# A nanobody against a Catellatospora anti-sigma factor antagonist

The target is an anti-sigma factor antagonist from Catellatospora, possibly a single domain of it.

Target sequence: MSGTPAFEVRCRPGPDGVDVAVRGEIDLAVCDLLVAELRDAVKLGDPVVVDLAEVTFIDSTGVRALFEGYRAAEQIGHRLRVKNAHDWVARVLSITGVLDVLGAPEEADEAPGIRGGLAEPPGGAEPPRR

Starting nanobody, numbered sequentially along the chain: EVQLVESGGGLVQAGGSLGLSCSASGLTFSAVQMGWYRQAPGKQREFVARINIFDYTDYADTVKGRFTISRDNAKNTVYLQMNSLKPEDTAVYYCSSLYSYDGNYWGQGTLVTVSS

Predicted complex (target, then binder):
């Protein structure tokens, strides 16, 4: 039957950092809660990896919420990254240029490379490094 | 209809400065990453600079410290300030929207010539 999936955030600290699983839709209704959860996760460990596999929608407020988490990590010398963005979510993160920041590993140019879900720009020269 | 229109190109002496602008229409400017590329005669088009929606920037190594990208969302405009210009900076400069819904959009380009 039709229904909106409930928004959920699950935080799992471990020896290699903090996994944060997010489910549902990330919009104005939940952005403050998401920011609070990410800031808490950042304090618990490094890196924080936000798993977007079960996220089906994101708007501009959701993008800002993810980026606020990234900035909170950066402020204390920690790292925050996303993974498993797909479909609409991957497209939004790519066209805003936010995925290049959130999807890269901390070591310079050792990022996972081109994010999945969206093609490279056609016809243009690529940056010298990835 | 998306249109990107560059302006500000011209002839400048080595060591000089030049500012480029790119006016964008037909897209939600504040929601997309913008960039500058250039193509010198006989060479492949190459990346120069990009700026995301939160003003985080990235530059080609060959221009770091000399070029500055910025954006003004109120004017739907992205800028490239080029200082300490060298003859090897001579190229046609293109404004771009790198990952749009319909693919990438490019301006027509503006020629920058740096003479010694």
């Amino acid at each position: 039957m039709s229904g909106t999936p409930a928004f959920e955030v699950r935080c799992r600290p471990g020896p290699d950092g903090v996994d944060v699983a997010v489910r549902g839709e990330i919009d104005l209704a939940v952005c403050d809660l998401l920011v609070a959860e990410l800031r808490d996760a950042v304090k618990l460990g490094d890196p924080v990896v936000v798993d977007l596999a079960e996220v089906t929608f994101i708007d501009s407020t959701g993008v800002r919420a993810l980026f606020e988490g990234y900035r909170a990590a950066e402020q204390i010398g920690h790292r925050l990254r996303v993974k498993n963005a797909h479909d609409w979510v991957a497209r939004v993160l790519s066209i805003t240029g936010v995925l290049d920041v959130l999807g890269a590993p901390e070591e310079a140019d050792e990022a996972p490379g081109i994010r999945g879900g969206l093609a490279e720009p056609p016809g243009g020269a690529e940056p010298p490094r990835r | 209809e998306v249109q990107l229109v560059e302006s500000g190109g011209g002839l400048v002496q080595a060591g000089g400065s030049l500012g480029l602008s790119c006016s964008a229409s037909g897209l939600t400017f504040s929601a997309v990453q913008m960039g500058w590329y250039r193509q010198a005669p006989g060479k492949q088009r190459e990346f120069v600079a990009r700026i995301n929606i939160f003003d985080y920037t990235d530059y080609a190594d060959t221009v770091k410290g000399r070029f500055t990208i910025s954006r003004d969302n109120a004017k739907n405009t992205v800028y490239l300030q080029m200082n300490s210009l060298k003859p090897e900076d001579t190229a046609v400069y293109y404004c771009s929207s790198l990952y749009s819904y319909d693919g990438n959009y490019w301006g027509q380009g503006t020629l920058v010539t740096v003479s010694s």

All structures and binding effects described here are computed predictions, not measurements.

## CDR2 and its neighbours

Round 1 makes V32→I/Y56→E in the nanobody. V32, in CDR1, grazes target I95 and T96, while Y56, in CDR2, packs against target F67, Y70 and V101 and hydrogen-bonds to target E74. The predicted consequence is weakened binding, so the starting sequence remains the working design. No reliable pose emerges. A glutamate facing target E74 could be repelled, although the two edits are not separated.

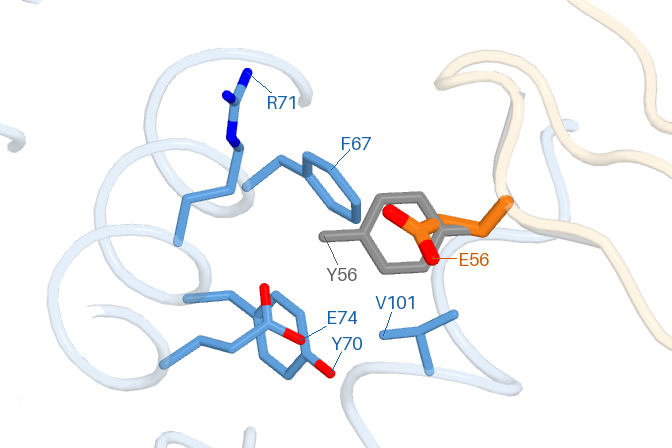
Y56→E overlaid on the earlier pose near target F67, Y70 and E74, with the old side chain gray, the new one orange and target residues blue. Dashes in these pictures mark polar contacts in a single prediction; the description keeps to bonds found in a majority of the models.

Round 2 makes R50→Q/N52→Y/F54→D, all in CDR2. R50 brushes target D100, N52 rests on target G97 and hydrogen-bonds to its backbone, and F54 packs against target V63, R64, F67 and V98. With these edits, recognition of the target is expected to deteriorate sharply. The complex cannot be modelled with confidence. Placing aspartate on a largely nonpolar patch is one plausible cost.

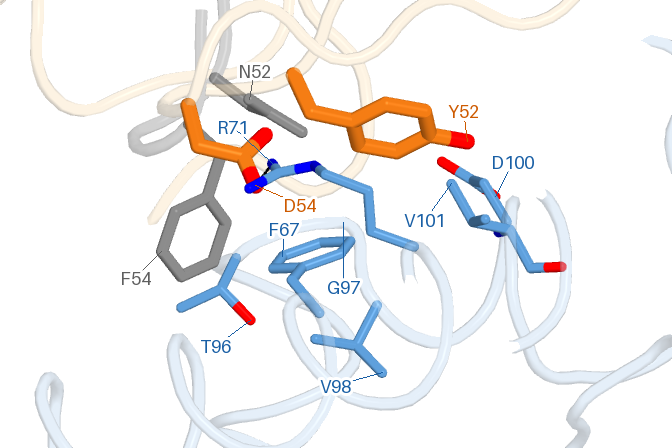
N52→Y/F54→D near target F67, G97 and V98.

Round 3 makes F54→L alone, replacing the ring that lies on target V63, R64, F67 and V98. The edit is likely highly detrimental to binding relative to the working design. With no dependable pose, the reason is an inference: hydrophobicity seems insufficient, and branched leucine may fit poorly where a flat ring sits.

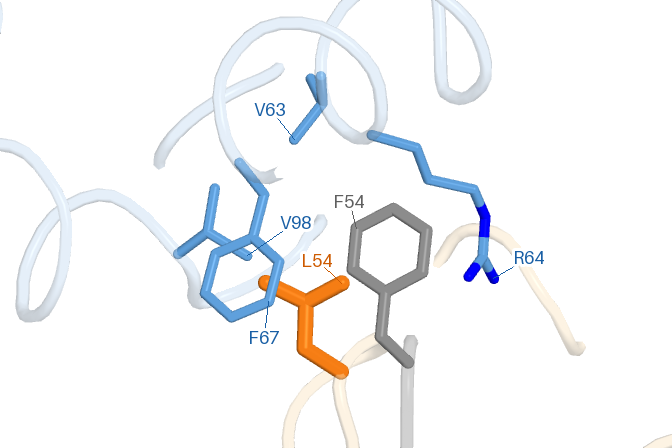
F54→L near target V63, R64, F67 and V98.

## CDR3 and CDR2

Round 4 makes Y99→N in CDR3, where the tyrosine packs against target S94, I95 and P121. Per the model, binding moves neither up nor down appreciably, and the edit is not kept. N99 only skims target I95, but the pose shifts and nanobody Q33 and R50 engage target D100, perhaps offsetting the lost packing.

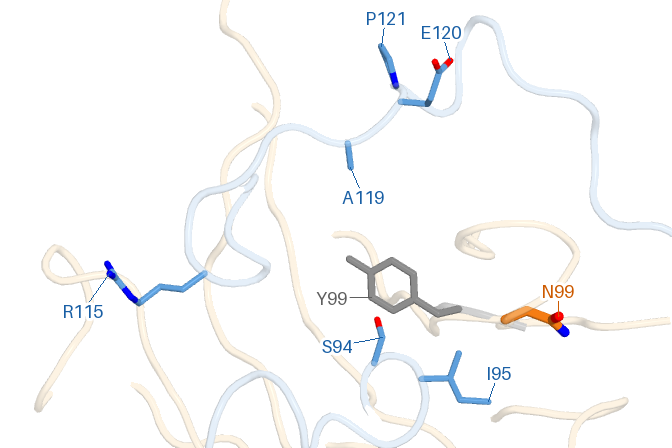
Y99→N near target S94, I95 and P121.

Round 5 makes N52→L, replacing the amide that hydrogen-bonds to the backbone of target G97. The computed consequence is greatly weakened binding. No pose is trustworthy. Leucine cannot form that bond and may also crowd the close approach to the glycine.

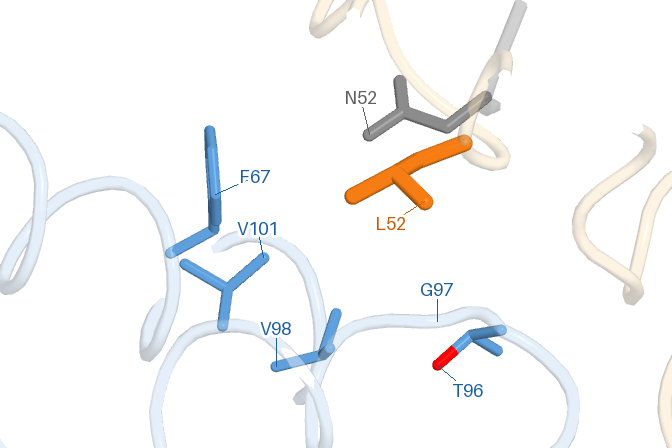
N52→L near target T96, G97 and V98.

Round 6 makes N52→M/Y99→I, changing the residues on target G97 and on target S94, I95 and P121, respectively. Should both be made, predicted recognition will deteriorate severely. The placement is again uncertain. Since nanobody position 99 tolerates the loss of its ring in round 4, position 52 is the likelier cause.

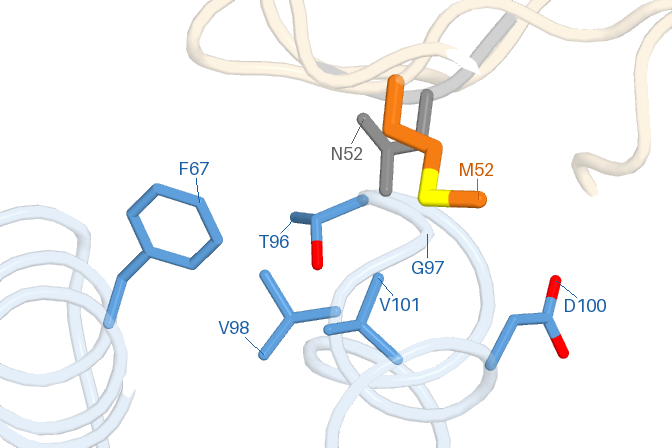
N52→M near target G97, V98 and D100.

Round 7 makes F54→M/Y99→M, replacing the rings that lie against target F67 and I95, respectively. The pair is likely neutral for binding and is not adopted. In a shifted pose, M54 still packs on target R64 and F67, while M99 has little contact with target I95. Flexible, unbranched methionine may follow the surface better than leucine does.

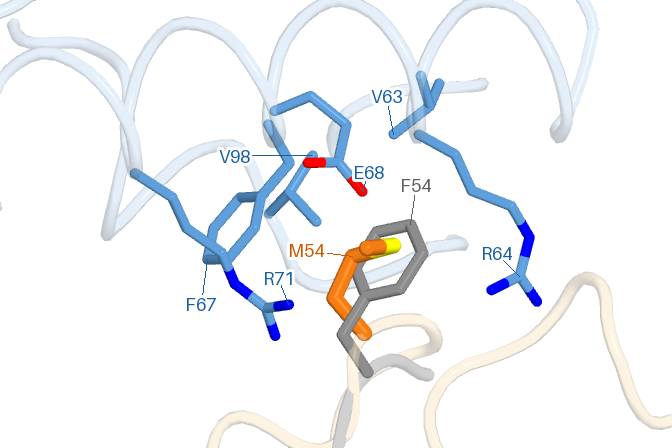
F54→M near target V63, R64, F67 and V98.

Round 8 makes F54→I/Y99→F/Y101→R. F54 lies against target F67 and its neighbours, Y99 against target S94, I95 and P121, and Y101 against target W88 and R91. Modelled binding falls far below that of the working design. No credible pose results. Isoleucine may share leucine's poor fit, and the new arginine could repel target R91.

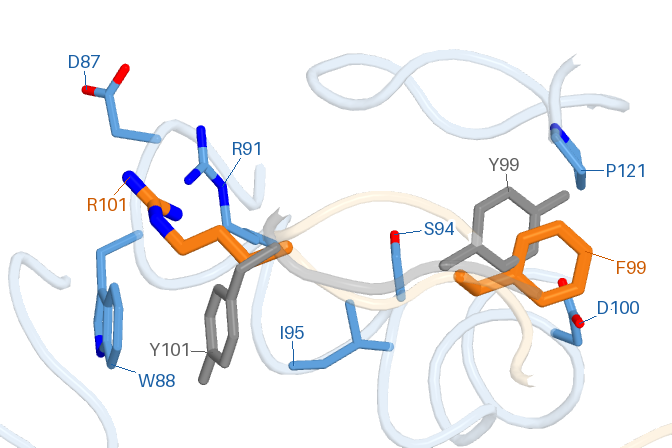
Y99→F/Y101→R overlaid on the earlier pose near target W88, R91 and I95.

Round 9 makes N52→D/Y99→T, again at the residues facing target G97 and I95. The expected consequence is much weaker binding. The model finds no convincing pose. Aspartate keeps asparagine's shape but loses its hydrogen-bond donor and brings negative charge near target D100, which may contribute.

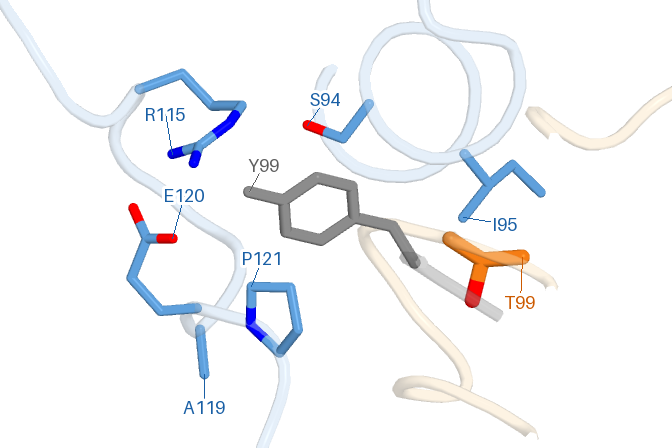
Y99→T overlaid on the earlier pose near target S94, I95 and P121.

Round 10 makes D58→Q/L98→P. D58, in CDR2, has no stable target contact, and L98, in CDR3, grazes target P121. With both edits, recognition is predicted to improve greatly, and this becomes the working design. The pose shifts, with P98 packing on target I95 and Q58 lightly touching target D100 and V101. Nanobody Y99 leaves target S94 and I95, and Y101 leaves target W88. Proline may stiffen the loop and glutamine may relieve repulsion from target D100, but neither effect is isolated.

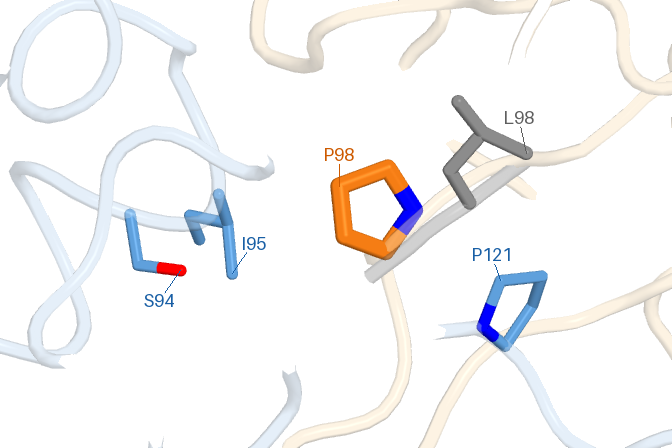
L98→P near target S94, I95 and P121.

## The loops around target T96

Round 11 makes I53→V in CDR2. I53 packs on target T96 and shares a backbone hydrogen bond with it. The edit is likely beneficial for binding and is carried forward. V53 keeps both interactions, and the pose adjusts to give nanobody Y99 a backbone hydrogen bond to target R91. The smaller side chain may allow better seating, though its own contacts do not explain the gain.

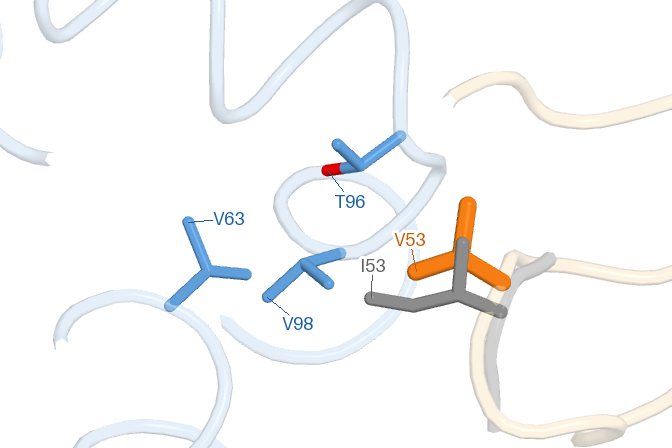
I53→V near target V63, T96 and V98.

Round 12 makes V53→N/Y56→V. V53 sits on target T96, and Y56 now packs on target F67 and V101. Per the model, binding moves steeply downward. No pose is reliable, but both edits would reduce nonpolar surface where CDR2 meets the target.

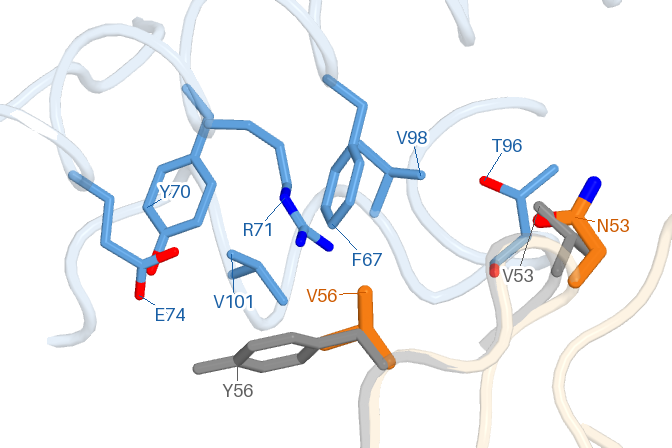
V53→N/Y56→V overlaid on the earlier pose near target F67, T96 and V101.

Round 13 makes A31→S/Y101→M/N104→H. The old residues make only glancing contacts: A31 with target I95 and T96, Y101 with target S94, and N104 with target G117. The predicted consequence is strengthened binding, and all three edits join the working design. S31 stays peripheral, M101 packs on target A90 and S94, and H104 packs on target P112. The pose shifts, bringing framework Y37 onto target A111 and framework R45 onto target A111 and I114. This broader interface probably helps, though no single edit can be credited.

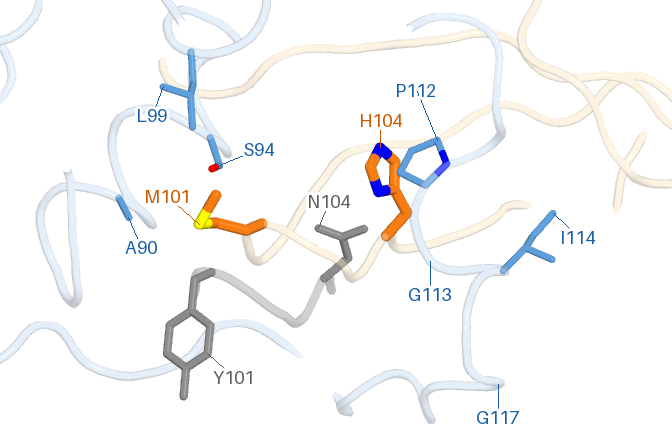
Y101→M/N104→H near target A90, S94 and P112.

Round 14 makes Q33→A/V53→Y/H104→S. Q33, in CDR1, pairs its backbone with target I95, packs on target G97 and hydrogen-bonds to target D100. V53 rests on target T96, and H104 on target P112. Should these edits be made, modelled recognition will deteriorate markedly. A33 keeps only the backbone bond, Y53 retains the contacts of valine, and S104 merely brushes target L118 and A119. In the shifted pose, nanobody Q58 loses a bond to the backbone of target D100, R45 trades target A111 and I114 for P121, and W106 meets target A119. The lost bonds to target D100 may be part of the cost.

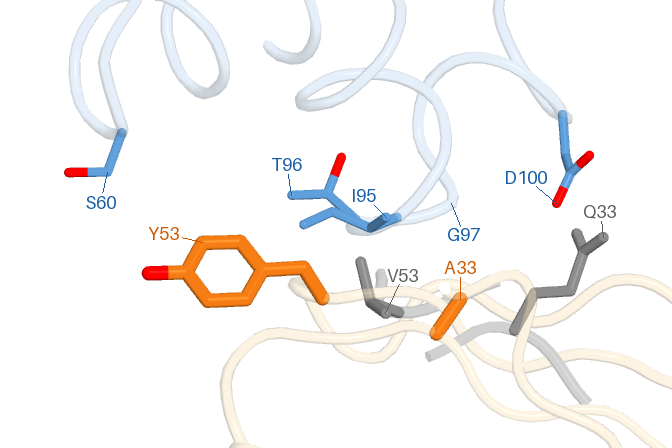
Q33→A/V53→Y near target I95, T96, G97 and D100.

## CDR2 from target D100 to F67

Round 15 makes Q58→R, replacing the glutamine that hydrogen-bonds to the backbone of target D100. The edit is likely detrimental to binding and is not kept. R58 forms salt bridges with target D100 and D109, and nanobody N52 regains its bond to target G97, but nanobody Q33 loses its bond to target D100. Exposed salt bridges may not repay the displaced hydrogen bonds.

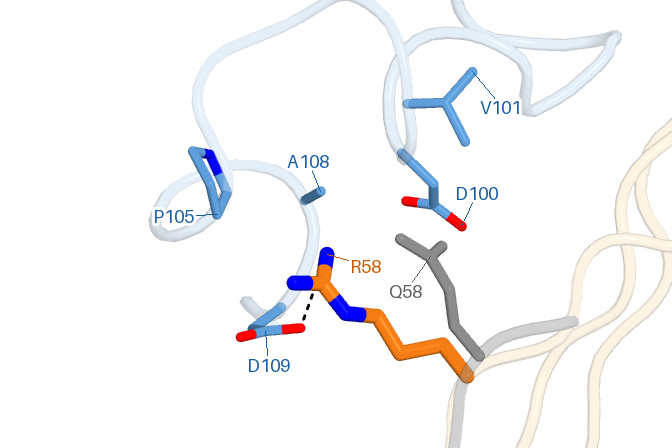
Q58→R near target D100 and D109.

Round 16 makes F54→R at the ring packed against target V63, R64, F67 and V98. Computed binding drops far below that of the working design. The pose is unresolved, but arginine would put charge on a nonpolar patch beside the like-charged target R64.

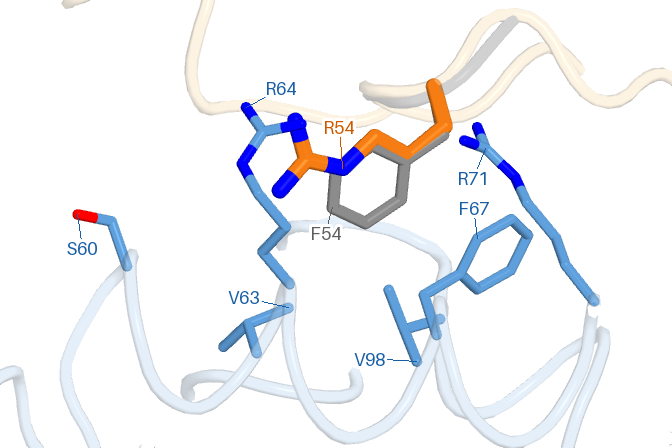
F54→R overlaid on the earlier pose near target V63, R64 and F67.

Round 17 makes N52→T/V53→F/D102→K. N52 packs on target G97, V53 lies on target T96, and D102, in CDR3, skims target P112 and G113. The predicted consequence is greatly weakened binding. T52 stays on target G97, K102 remains marginal, and F53 extends to target S60 and V63. CDR3 gains contacts with target S94 and L99, yet nanobody F54 loses target V63 and R64, and framework F47 stops packing on target D109. The new ring may displace F54, although the edits are not separated.

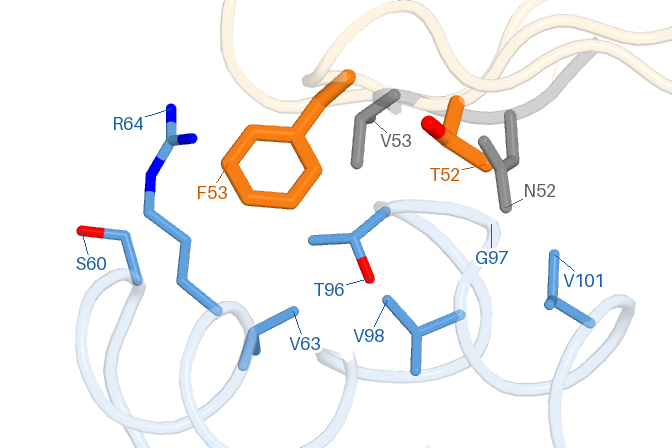
N52→T/V53→F near target S60, V63, T96 and G97.

Round 18 makes F54→P/Y56→A. F54 covers target V63, R64, F67 and V98, while Y56 packs on target F67, Y70, E74 and V101 and hydrogen-bonds to target E74. With both edits, recognition is expected to deteriorate drastically. No confident placement is found. Removing both rings probably leaves target F67 uncovered, and proline may also distort the loop.

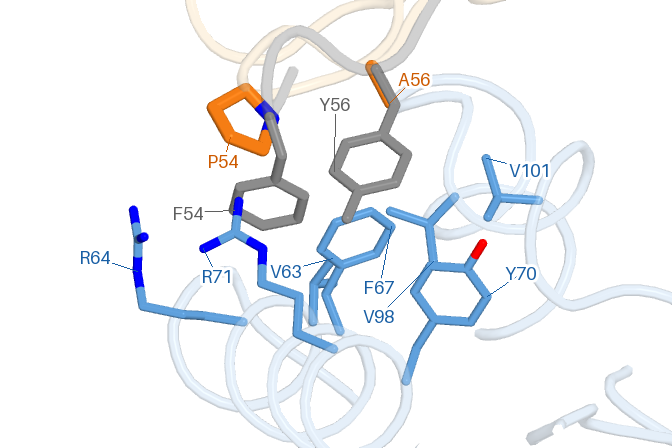
F54→P/Y56→A overlaid on the earlier pose near target F67, Y70 and V98.

## The whole interface

The best design is that of round 13, carrying A31→S/I53→V/D58→Q/L98→P/Y101→M/N104→H. It is predicted to bind far better than the start, with a confidently modelled interface.

Final nanobody: EVQLVESGGGLVQAGGSLGLSCSASGLTFSSVQMGWYRQAPGKQREFVARINVFDYTQYADTVKGRFTISRDNAKNTVYLQMNSLKPEDTAVYYCSSPYSMDGHYWGQGTLVTVSS

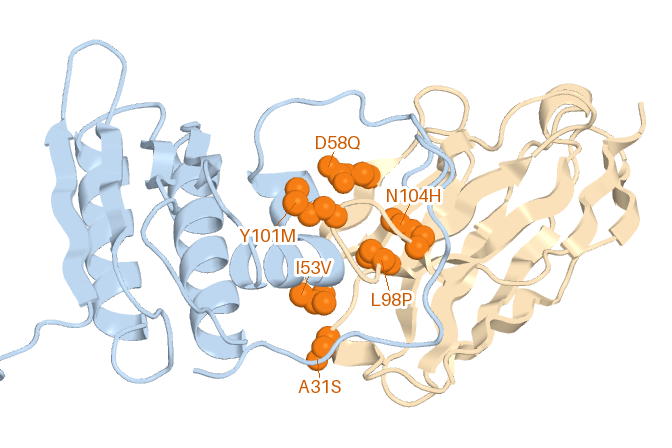
The final complex, with the target pale blue, the nanobody pale orange and the side chains that differ from the start as orange spheres.

The predictions favor aromatic F54 and Y56 on the nanobody to cover the helical surface around target F67, with the tyrosine also bonding to target E74. Methionine is the only tested alternative tolerated at 54, and then alongside Y99→M. Along target I95 to G97, they favor backbone pairing through Q33 and a compact V53, with N52 retained against the glycine. Target D100 is met by nanobody Q33, R50 and a neutral, polar Q58.

In CDR3, the favored combination places P98 on target I95, M101 on target A90 and S94, and H104 on target P112, while the ring of Y99 appears dispensable in the starting design. Framework Y37, R45 and F47 hold the target loop from D109 to I114.

The predictions argue against charged or branched aliphatic residues at nanobody position 54, replacing N52, and arginine at 58 despite its salt bridges. Large rings at 53 and loss of the ring at 56 also appear unfavorable, though these are tested only alongside other edits.